The target is a lumazine-binding protein from Stappia indica, or possibly one domain of it.

Target sequence: MSAQLQESYRQVAAAAEAYAIAFHQGDTDELGRLFLPDCKLQFVEDGALRCFAASDWIDLVGSRASAAEQGHAPDFRLASLELAGPDCAAVTIEMTSPPNRFRDVLHLLRIDGTWRIVAKAFHRDLAG

Starting nanobody, numbered sequentially rather than by an antibody scheme: QVQLQESGGGLVQAGGSLKLSCTASGLLSSFYFMGWFRQIARKKREFVASIFNADGEINYLDSVKGRFIISRDDAKNTLYLQMNSLKPEDTAVYYCAALGEHTTGGVTTLKIYWGQGTQVTVSS

Co-folded model of the target and the binder:
């Protein structure tokens, strides 16, 4: 694997971990830096598609106590990372934010030298 | 389409009080949450206070706890923010916000609706 591909892998992993930490902390400034503002967050509930724009979802995150404020330790795992070239990646990340467990599928692009989350689809369970 | 209209802003001396109102075009019970955000000139909008509909959870920005009180009157479709012990740092445009559903072309999006904003100015 080329040195460029190894560096891209490391940067994408760091961006995904920064996302998980920012979500755990309710850090809306960092979430705003990681997401494109108009990107879509999509999930299925009761068989129907539900959507947020990232900016609305980030404001919702900031409107309630974070998992960190509730006294929980960070709990996440990168389940997979796939590079589709020097500027495109997909990451699956598992996170527990009690009472929920999330499985996120993130698409990332490198834009002006910075990896940004440009789409998220996710599944939410109750932990346990 | 949900519409939100703020009122009650104005000029007040430090230590004073104001009560903001936000009237909604629909039932408050139809929203997932309602709240107040503020924008200091040339800065990002920041969270101030919220009420969540399902469990009645209330949250405040740390710097306003004990000074600001969010409340609602469902019969009047009106959300309130009582602001006491105002400081010059509280000077901002205050926005009412509500999280609801928005359906276009058969797709349902969870969306925050915003009012036009009301200016609060606290002089020293």
């Amino acid at each position: 694997m080329s040195a460029q591909l190894q560096e891209s892998y490391r940067q994408v992993a760091a961006a995904a971990e920064a996302y998980a930490i920012a979500f755990h902390q309710g850090d809306t400034d960092e979430l705003g830096r990681l997401f494109l503002p108009d990107c879509k967050l999509q999930f299925v509930e009761d068989g129907a598609l539900r959507c947020f724009a990232a900016s609305d979802w980030i404001d919702l995150v900031g409107s309630r106590a974070s998992a960190a404020e509730q006294g929980h330790a960070p709990d996440f795992r990168l389940a997979s990372l796939e590079l589709a070239g020097p500027d495109c990646a997909a990451v699956t990340i598992e996170m527990t934010s009690p009472p929920n467990r999330f499985r996120d599928v993130l698409h990332l692009l490198r834009i002006d030298g910075t990896w940004r989350i440009v789409a998220k689809a996710f599944h939410r369970d109750l932990a346990g | 389409q949900v519409q939100l209209q703020e009122s009650g802003g104005g000029l007040v001396q430090a230590g004073g009080s104001l009560k903001l109102s936000c009237t909604a075009s629909g039932l408050l019970s139809s929203f997932y949450f309602m709240g107040w955000f503020r924008q200091i000139a040339r800065k990002k909008r920041e969270f101030v206070a919220s009420i969540f509909n399902a469990d009645g959870e209330i949250n405040y920005l740390d710097s306003v706890k004990g000074r600001f009180i969010i409340s609602r009157d469902d019969a009047k479709n009106t959300l309130y923010l009582q602001m006491n012990s105002l400081k010059p740092e509280d000077t901002a445009v205050y926005y009412c916000a509500a999280l609801g559903e928005h359906t276009t072309g058969g797709v349902t999006t969870l969306k925050i609706y915003w009012g036009q904003g009301t200016q609060v100015t606290v002089s020293s």

Every structure and binding outcome here was computed, and none was measured in an experiment.

## Round 1: Glu57 and Leu99

The nanobody's Glu57 was changed to Ile, and its Leu99 to Trp. Glu57, in CDR2, had formed a salt bridge with target Arg64, while Leu99, in CDR3, rested against target Phe52 and Leu60. My read on the pair of predictions was a probable large loss of affinity relative to the starting design, which remained the incumbent.

The mutant could not be placed reliably on the target. Ile cannot pair with a charge, and Trp may have been too big for the space Leu filled, but either mutation could have been responsible.

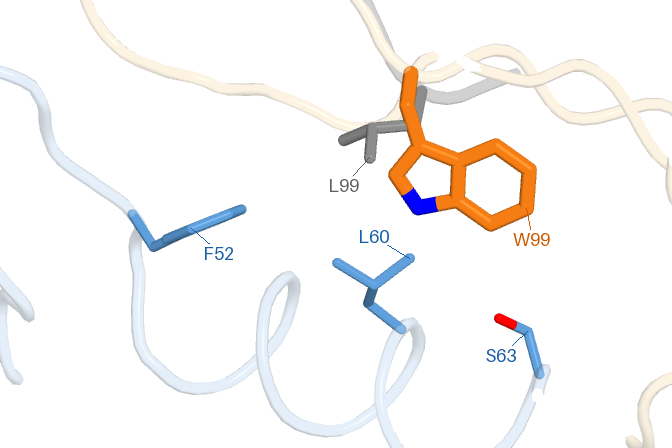
Leu99 to Trp near target Phe52, Leu60 and Ser63, with the old side chain in gray, the new one in orange and target residues in blue. In every panel, a dashed line is a polar contact in that particular model; the description keeps to bonds found in a majority of the models.

## Round 2: Phe52

The nanobody's own Phe52, in CDR2, was mutated to Trp. Its ring had lain against target Leu60, Ser63 and Arg64. In silico, the mutation lowered affinity, and it was dropped.

Trp kept Leu60 and Arg64 but lost Ser63, while the nanobody's Ile112 picked up target Leu60. The larger ring presumably sat less neatly against the end of this helix.

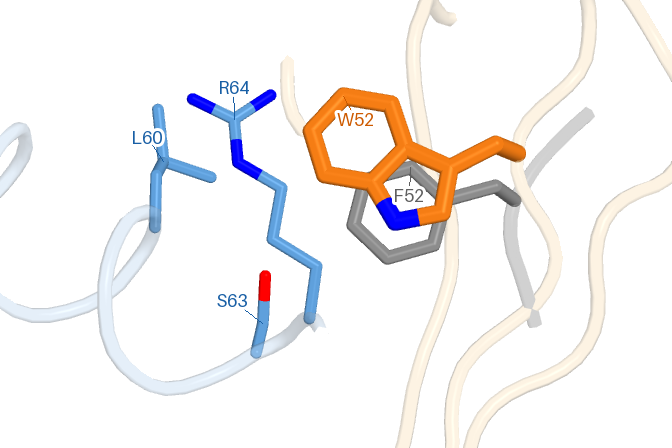
Phe52 to Trp beside target Leu60, Ser63 and Arg64.

## Round 3: Leu110

In CDR3, Leu110 was changed to Pro. Leu110 had hydrogen-bonded backbone to backbone with target Cys51 and leaned on target Phe52. Predicted binding was, tentatively, much reduced, so Leu stayed.

No trustworthy complex emerged. Proline has no amide hydrogen to donate and restricts the backbone, so it probably disrupted pairing with the target's strand, besides removing Leu's hydrophobic reach.

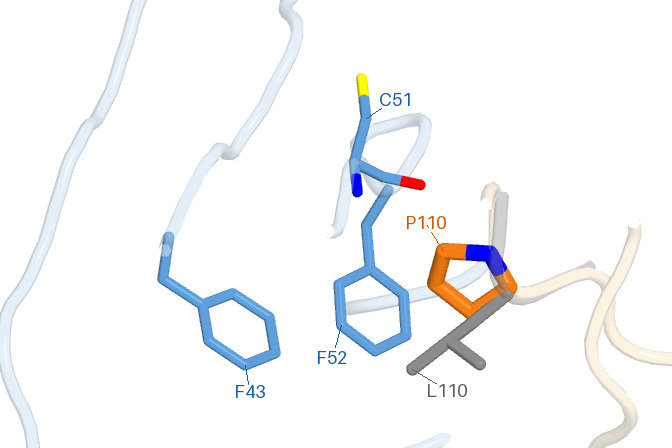
Leu110 to Pro beside target Phe43, Cys51 and Phe52.

## Round 4: Glu101

Glu101 to Trp replaced a CDR3 residue that only grazed target Arg50. The mutant was predicted to bind far more loosely than the incumbent and was discarded.

Its position on the target was too uncertain to interpret. So faint a contact hardly explains the loss, although an acid near Arg50 may have mattered more than it appeared to, or the indole may have disturbed the loop.

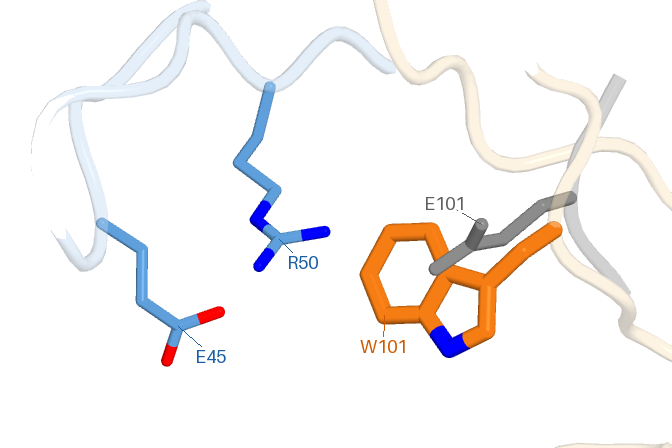
Glu101 to Trp near target Glu45 and Arg50.

## Round 5: Gly106

Gly106, a CDR3 residue without any persistent target contact, was mutated to Asn. The model suggested that this left affinity higher than before, and the mutant became the incumbent.

Asn106 made no lasting contact either. The differences appeared in CDR2, where Asp55 gained a salt bridge to target Arg64 and Glu57 settled against the same arginine. Replacing a flexible glycine might have steadied CDR3, but the contacts don't show how that would reach CDR2.

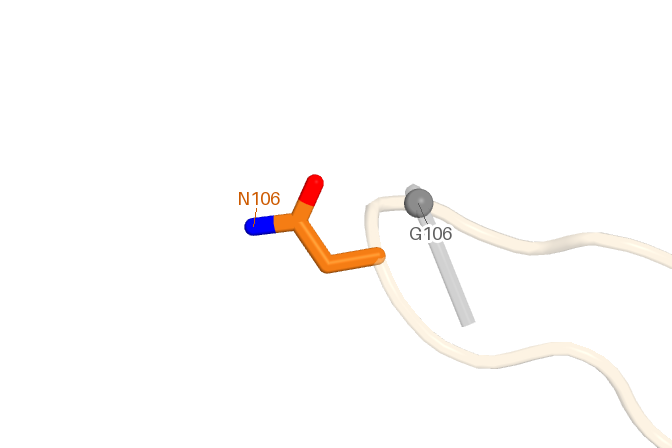
Gly106 to Asn, with no target residue near enough to draw.

## Round 6: Phe52

Phe52 to Trp was tried again, now alongside Asn106, with the nanobody's Phe still touching target Leu60, Ser63 and Arg64. When Trp was introduced, the modelled complex was weaker, and Phe was retained.

The Ser63 contact disappeared again, and the nanobody's Ile112 traded target Asp59 for Leu60. Seeing this on both backgrounds suggested that extra bulk here unsettled the fit along the helix.

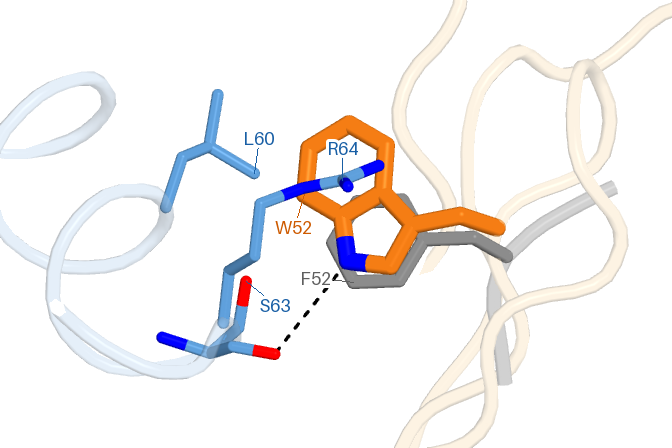
Phe52 to Trp on the Asn106 background, beside target Leu60, Ser63 and Arg64.

## Round 7: Glu101 and Ile112

This round combined Glu101 to Tyr with Ile112 to Phe, both in CDR3. In the incumbent, Glu101 now formed a salt bridge with target Arg50, and Ile112 lay against target Asp56 and Asp59. I read the prediction as a probable steep drop in affinity, and neither mutation was kept.

Tyr101 had no stable partner. Phe112 kept the aspartates and reached target Leu60, as did the nanobody's Tyr32. Meanwhile, nanobody Phe33, Phe37 and Asp55 lost touch with target Leu60, Asp59 and Arg64, respectively. Losing the acid at 101 would fit round 4, but the new ring at 112 could also have displaced its neighbours.

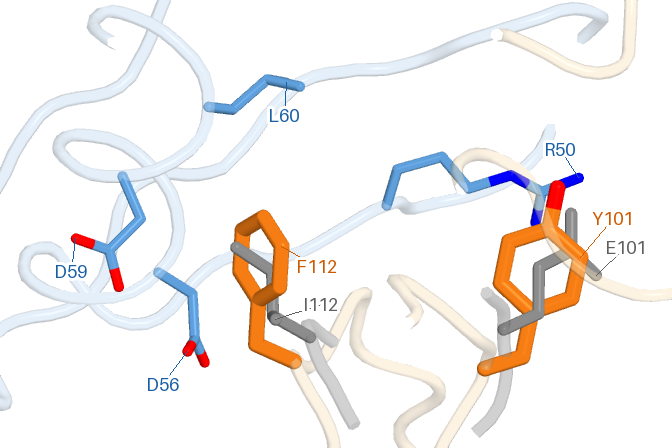
Ile112 to Phe and Glu101 to Tyr, with target Arg50, Asp56, Asp59 and Leu60.

## Round 8: Thr108

Thr108 in CDR3 was changed to Glu. The threonine had rested against target Arg50 and shared a backbone hydrogen bond with target Cys51. In silico, affinity fell sharply, leaving the incumbent in place.

Glu108 kept the backbone bond and even formed a salt bridge with Arg50, while the nanobody's Glu57 lost its close packing with target Arg64. Those contacts don't readily explain so large a drop. Glu favors an extended strand less than Thr does, and Arg50 already had Glu101 as a partner, so another acid may have added little.

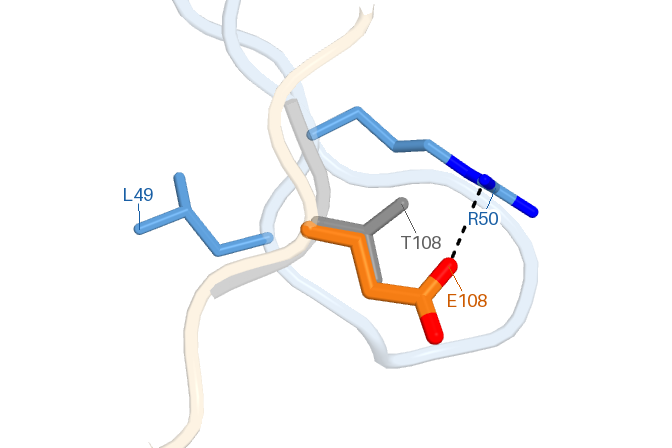
Thr108 to Glu beside target Leu49 and Arg50.

## Round 9: Leu110

Leu110 was shortened to Ala. In the incumbent, this CDR3 side chain nestled against target Phe43 and Phe52, with its backbone bonded to target Cys51. Computed binding was, tentatively, greatly reduced, and the mutation was set aside.

The model found no convincing arrangement for the complex. Unlike Pro, Ala can still make ordinary backbone hydrogen bonds, so I inferred that Leu's hydrophobic bulk against the phenylalanines mattered in its own right.

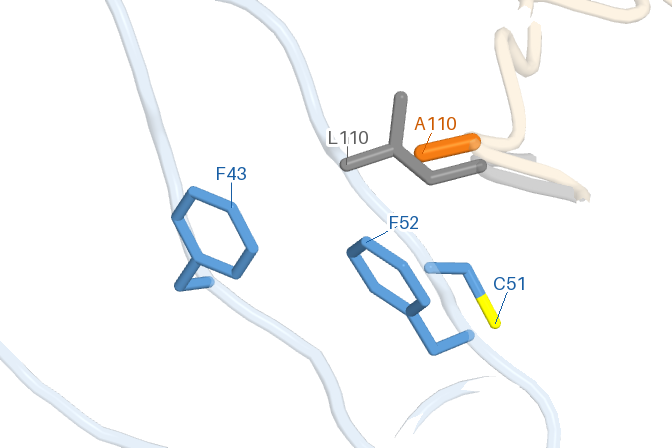
Leu110 to Ala beside target Phe43, Cys51 and Phe52.

## Round 10: Thr108 and Leu110

Thr108 to Ile was paired with Leu110 to Pro. Both original residues had backbone bonds to target Cys51, with Thr108 also touching target Arg50, and Leu110 target Phe43 and Phe52. The double mutant was expected to bind far less tightly than the incumbent and went no further.

Ile108 contacted target Ala48 and Arg50 and made backbone bonds to Leu49 and Cys51. Pro110 held on to Phe52 but lost Phe43 and its Cys51 bond, and the nanobody's Ile112 left target Asp59. Given round 3, Pro was the likelier cause.

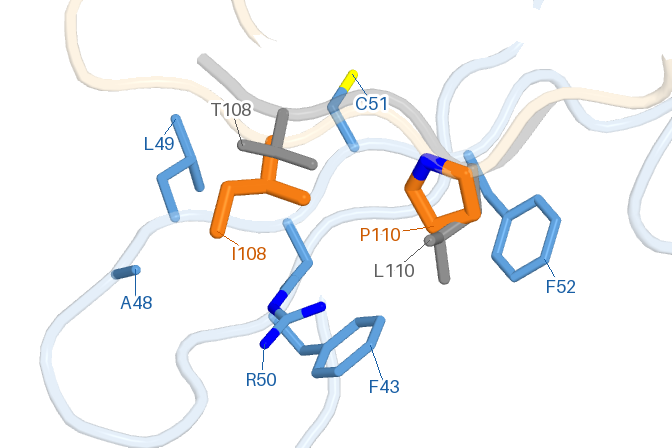
Thr108 to Ile and Leu110 to Pro, with target Phe43 and Ala48 through Phe52.

## Round 11: Lys111

Lys111, which only brushed target Asp56 from CDR3, was mutated to Arg. The model suggested that affinity stayed about where it was, so the incumbent kept Lys.

Arg111 was just as marginal a neighbour of Asp56. Exchanging one long, positive side chain for another at the rim apparently changed little.

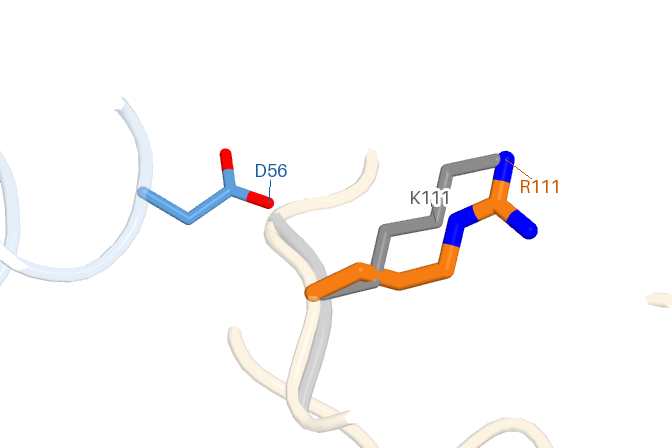
Lys111 to Arg near target Asp56.

## Round 12: Asn59

In CDR2, Asn59 was changed to Arg. Asn had hydrogen-bonded to the backbone of target Ser63 and Ala65 and lain against Ser63 and Arg64. With Arg introduced, the predicted complex was about as tight as before, and the incumbent stood.

Arg59 instead bonded to the backbone of target Gly62, touched Arg64 and Ala65, and reached a salt bridge with Glu69. The new polar contacts seemed merely to compensate for the old ones.

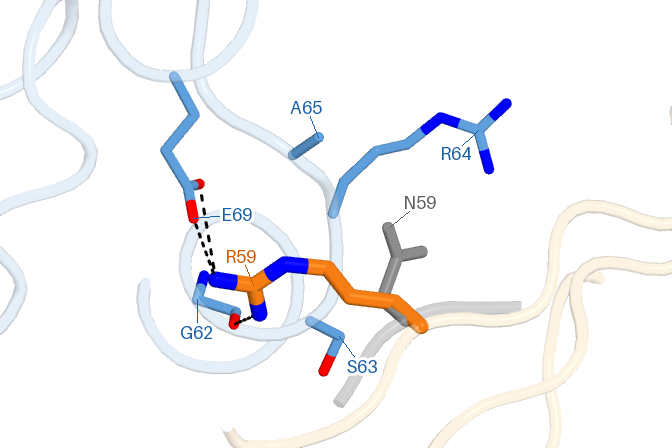
Asn59 to Arg, with target Gly62 through Ala65 and Glu69.

## Round 13: Thr108

Thr108 to Ile was now tested alone, replacing the residue that lay along target Arg50 and bonded to the Cys51 backbone. My reading of the prediction was a probable gain in affinity, and this design, carrying Asn106 and Ile108, became the incumbent.

Ile108 preserved both contacts and added a backbone hydrogen bond to target Leu49. Like Thr, and unlike Glu, Ile is β-branched and suits a strand, and it offers more nonpolar surface to the stem of Arg50. It probably helped extend the strand pairing, which reinforced the case against Pro110 in round 10.

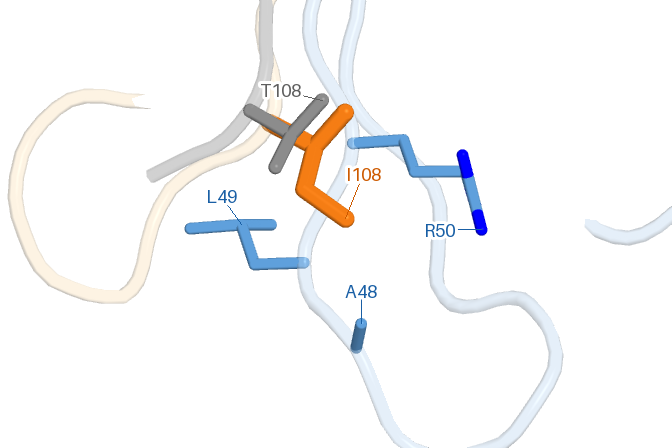
Thr108 to Ile beside target Ala48, Leu49 and Arg50.

## Round 14: Lys111

Lys111 to Arg was repeated on the Ile108 background, where Lys still only skimmed target Asp56. In silico, affinity was essentially unaltered, and the mutation was not carried forward.

Arg again made only a glancing contact with Asp56, consistent with a peripheral position that accepted either basic residue.

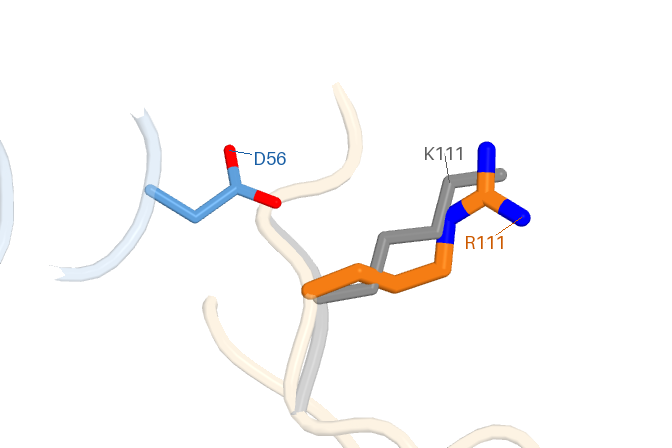
Lys111 to Arg on the Ile108 background, near target Asp56.

## Round 15: Phe33 and Ile112

Phe33 to Gly, in CDR1, was combined with Ile112 to Phe, in CDR3. Phe33 had touched target Leu60 and Ser63, and Ile112 target Asp56 and Asp59. Predicted binding was, tentatively, improved, and both mutations were kept.

Gly33 had no lasting target contact. Phe112 retained both aspartates, reached Leu60 and gained a backbone hydrogen bond to Asp56, while the nanobody's Glu57 lost some packing against target Arg64. Removing the ring at 33 may have made room for one at 112. However, round 7 had also changed Glu101, and neither of the present mutations was tested alone, so the credit belongs to the pair.

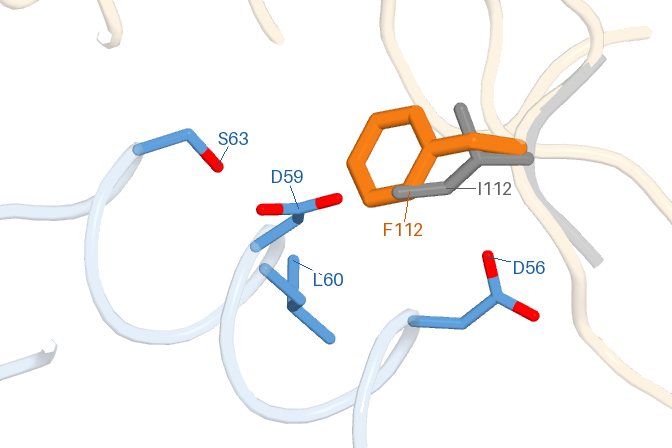
Ile112 to Phe beside target Asp56, Asp59, Leu60 and Ser63.

## The resulting design

The best design overall carried Gly33, Asn106, Ile108 and Phe112. It was predicted to bind far better than the starting nanobody, with a confidently modelled interface.

Final sequence: QVQLQESGGGLVQAGGSLKLSCTASGLLSSFYGMGWFRQIARKKREFVASIFNADGEINYLDSVKGRFIISRDDAKNTLYLQMNSLKPEDTAVYYCAALGEHTTGNVITLKFYWGQGTQVTVSS

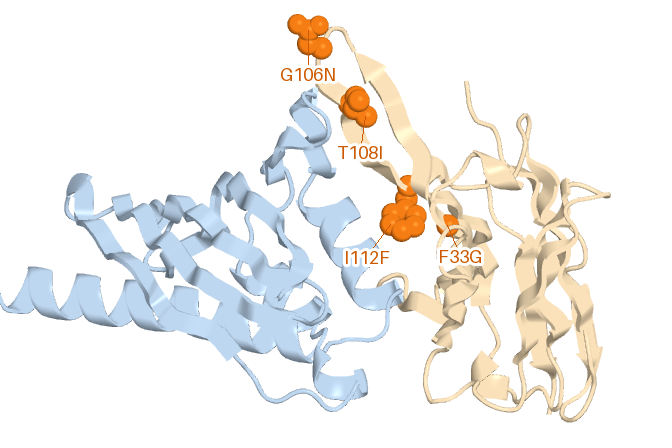
The final complex, with the target in pale blue, the nanobody in pale orange and side chains that differ from the start as orange spheres.

## What this target wants

The predictions favor a CDR3 that pairs backbone to backbone with the target strand at Leu49 and Cys51. That calls for a β-branched, preferably hydrophobic residue at nanobody position 108, Leu at 110 against target Phe43 and Phe52, and an acid at 101 facing target Arg50. Asn was preferred to Gly at 106, apparently indirectly.

Along the target helix from Asp56 to Ser63, the modelled interface rested on the nanobody's Phe37, Phe47, Phe52, Leu99 and Phe112, the last favored together with Gly33. Beyond it, nanobody Asp55 and Glu57 paired with target Arg64, while Ser50 and Asn59 hydrogen-bonded to the target backbone. Arg was tolerated at 59 and 111 without predicted benefit.

The predictions argue against Pro or Ala at 110, Glu at 108, Trp at 52, aromatics at 101, and Ile57 combined with Trp99. A new salt bridge or a bigger ring did not by itself bring a predicted gain.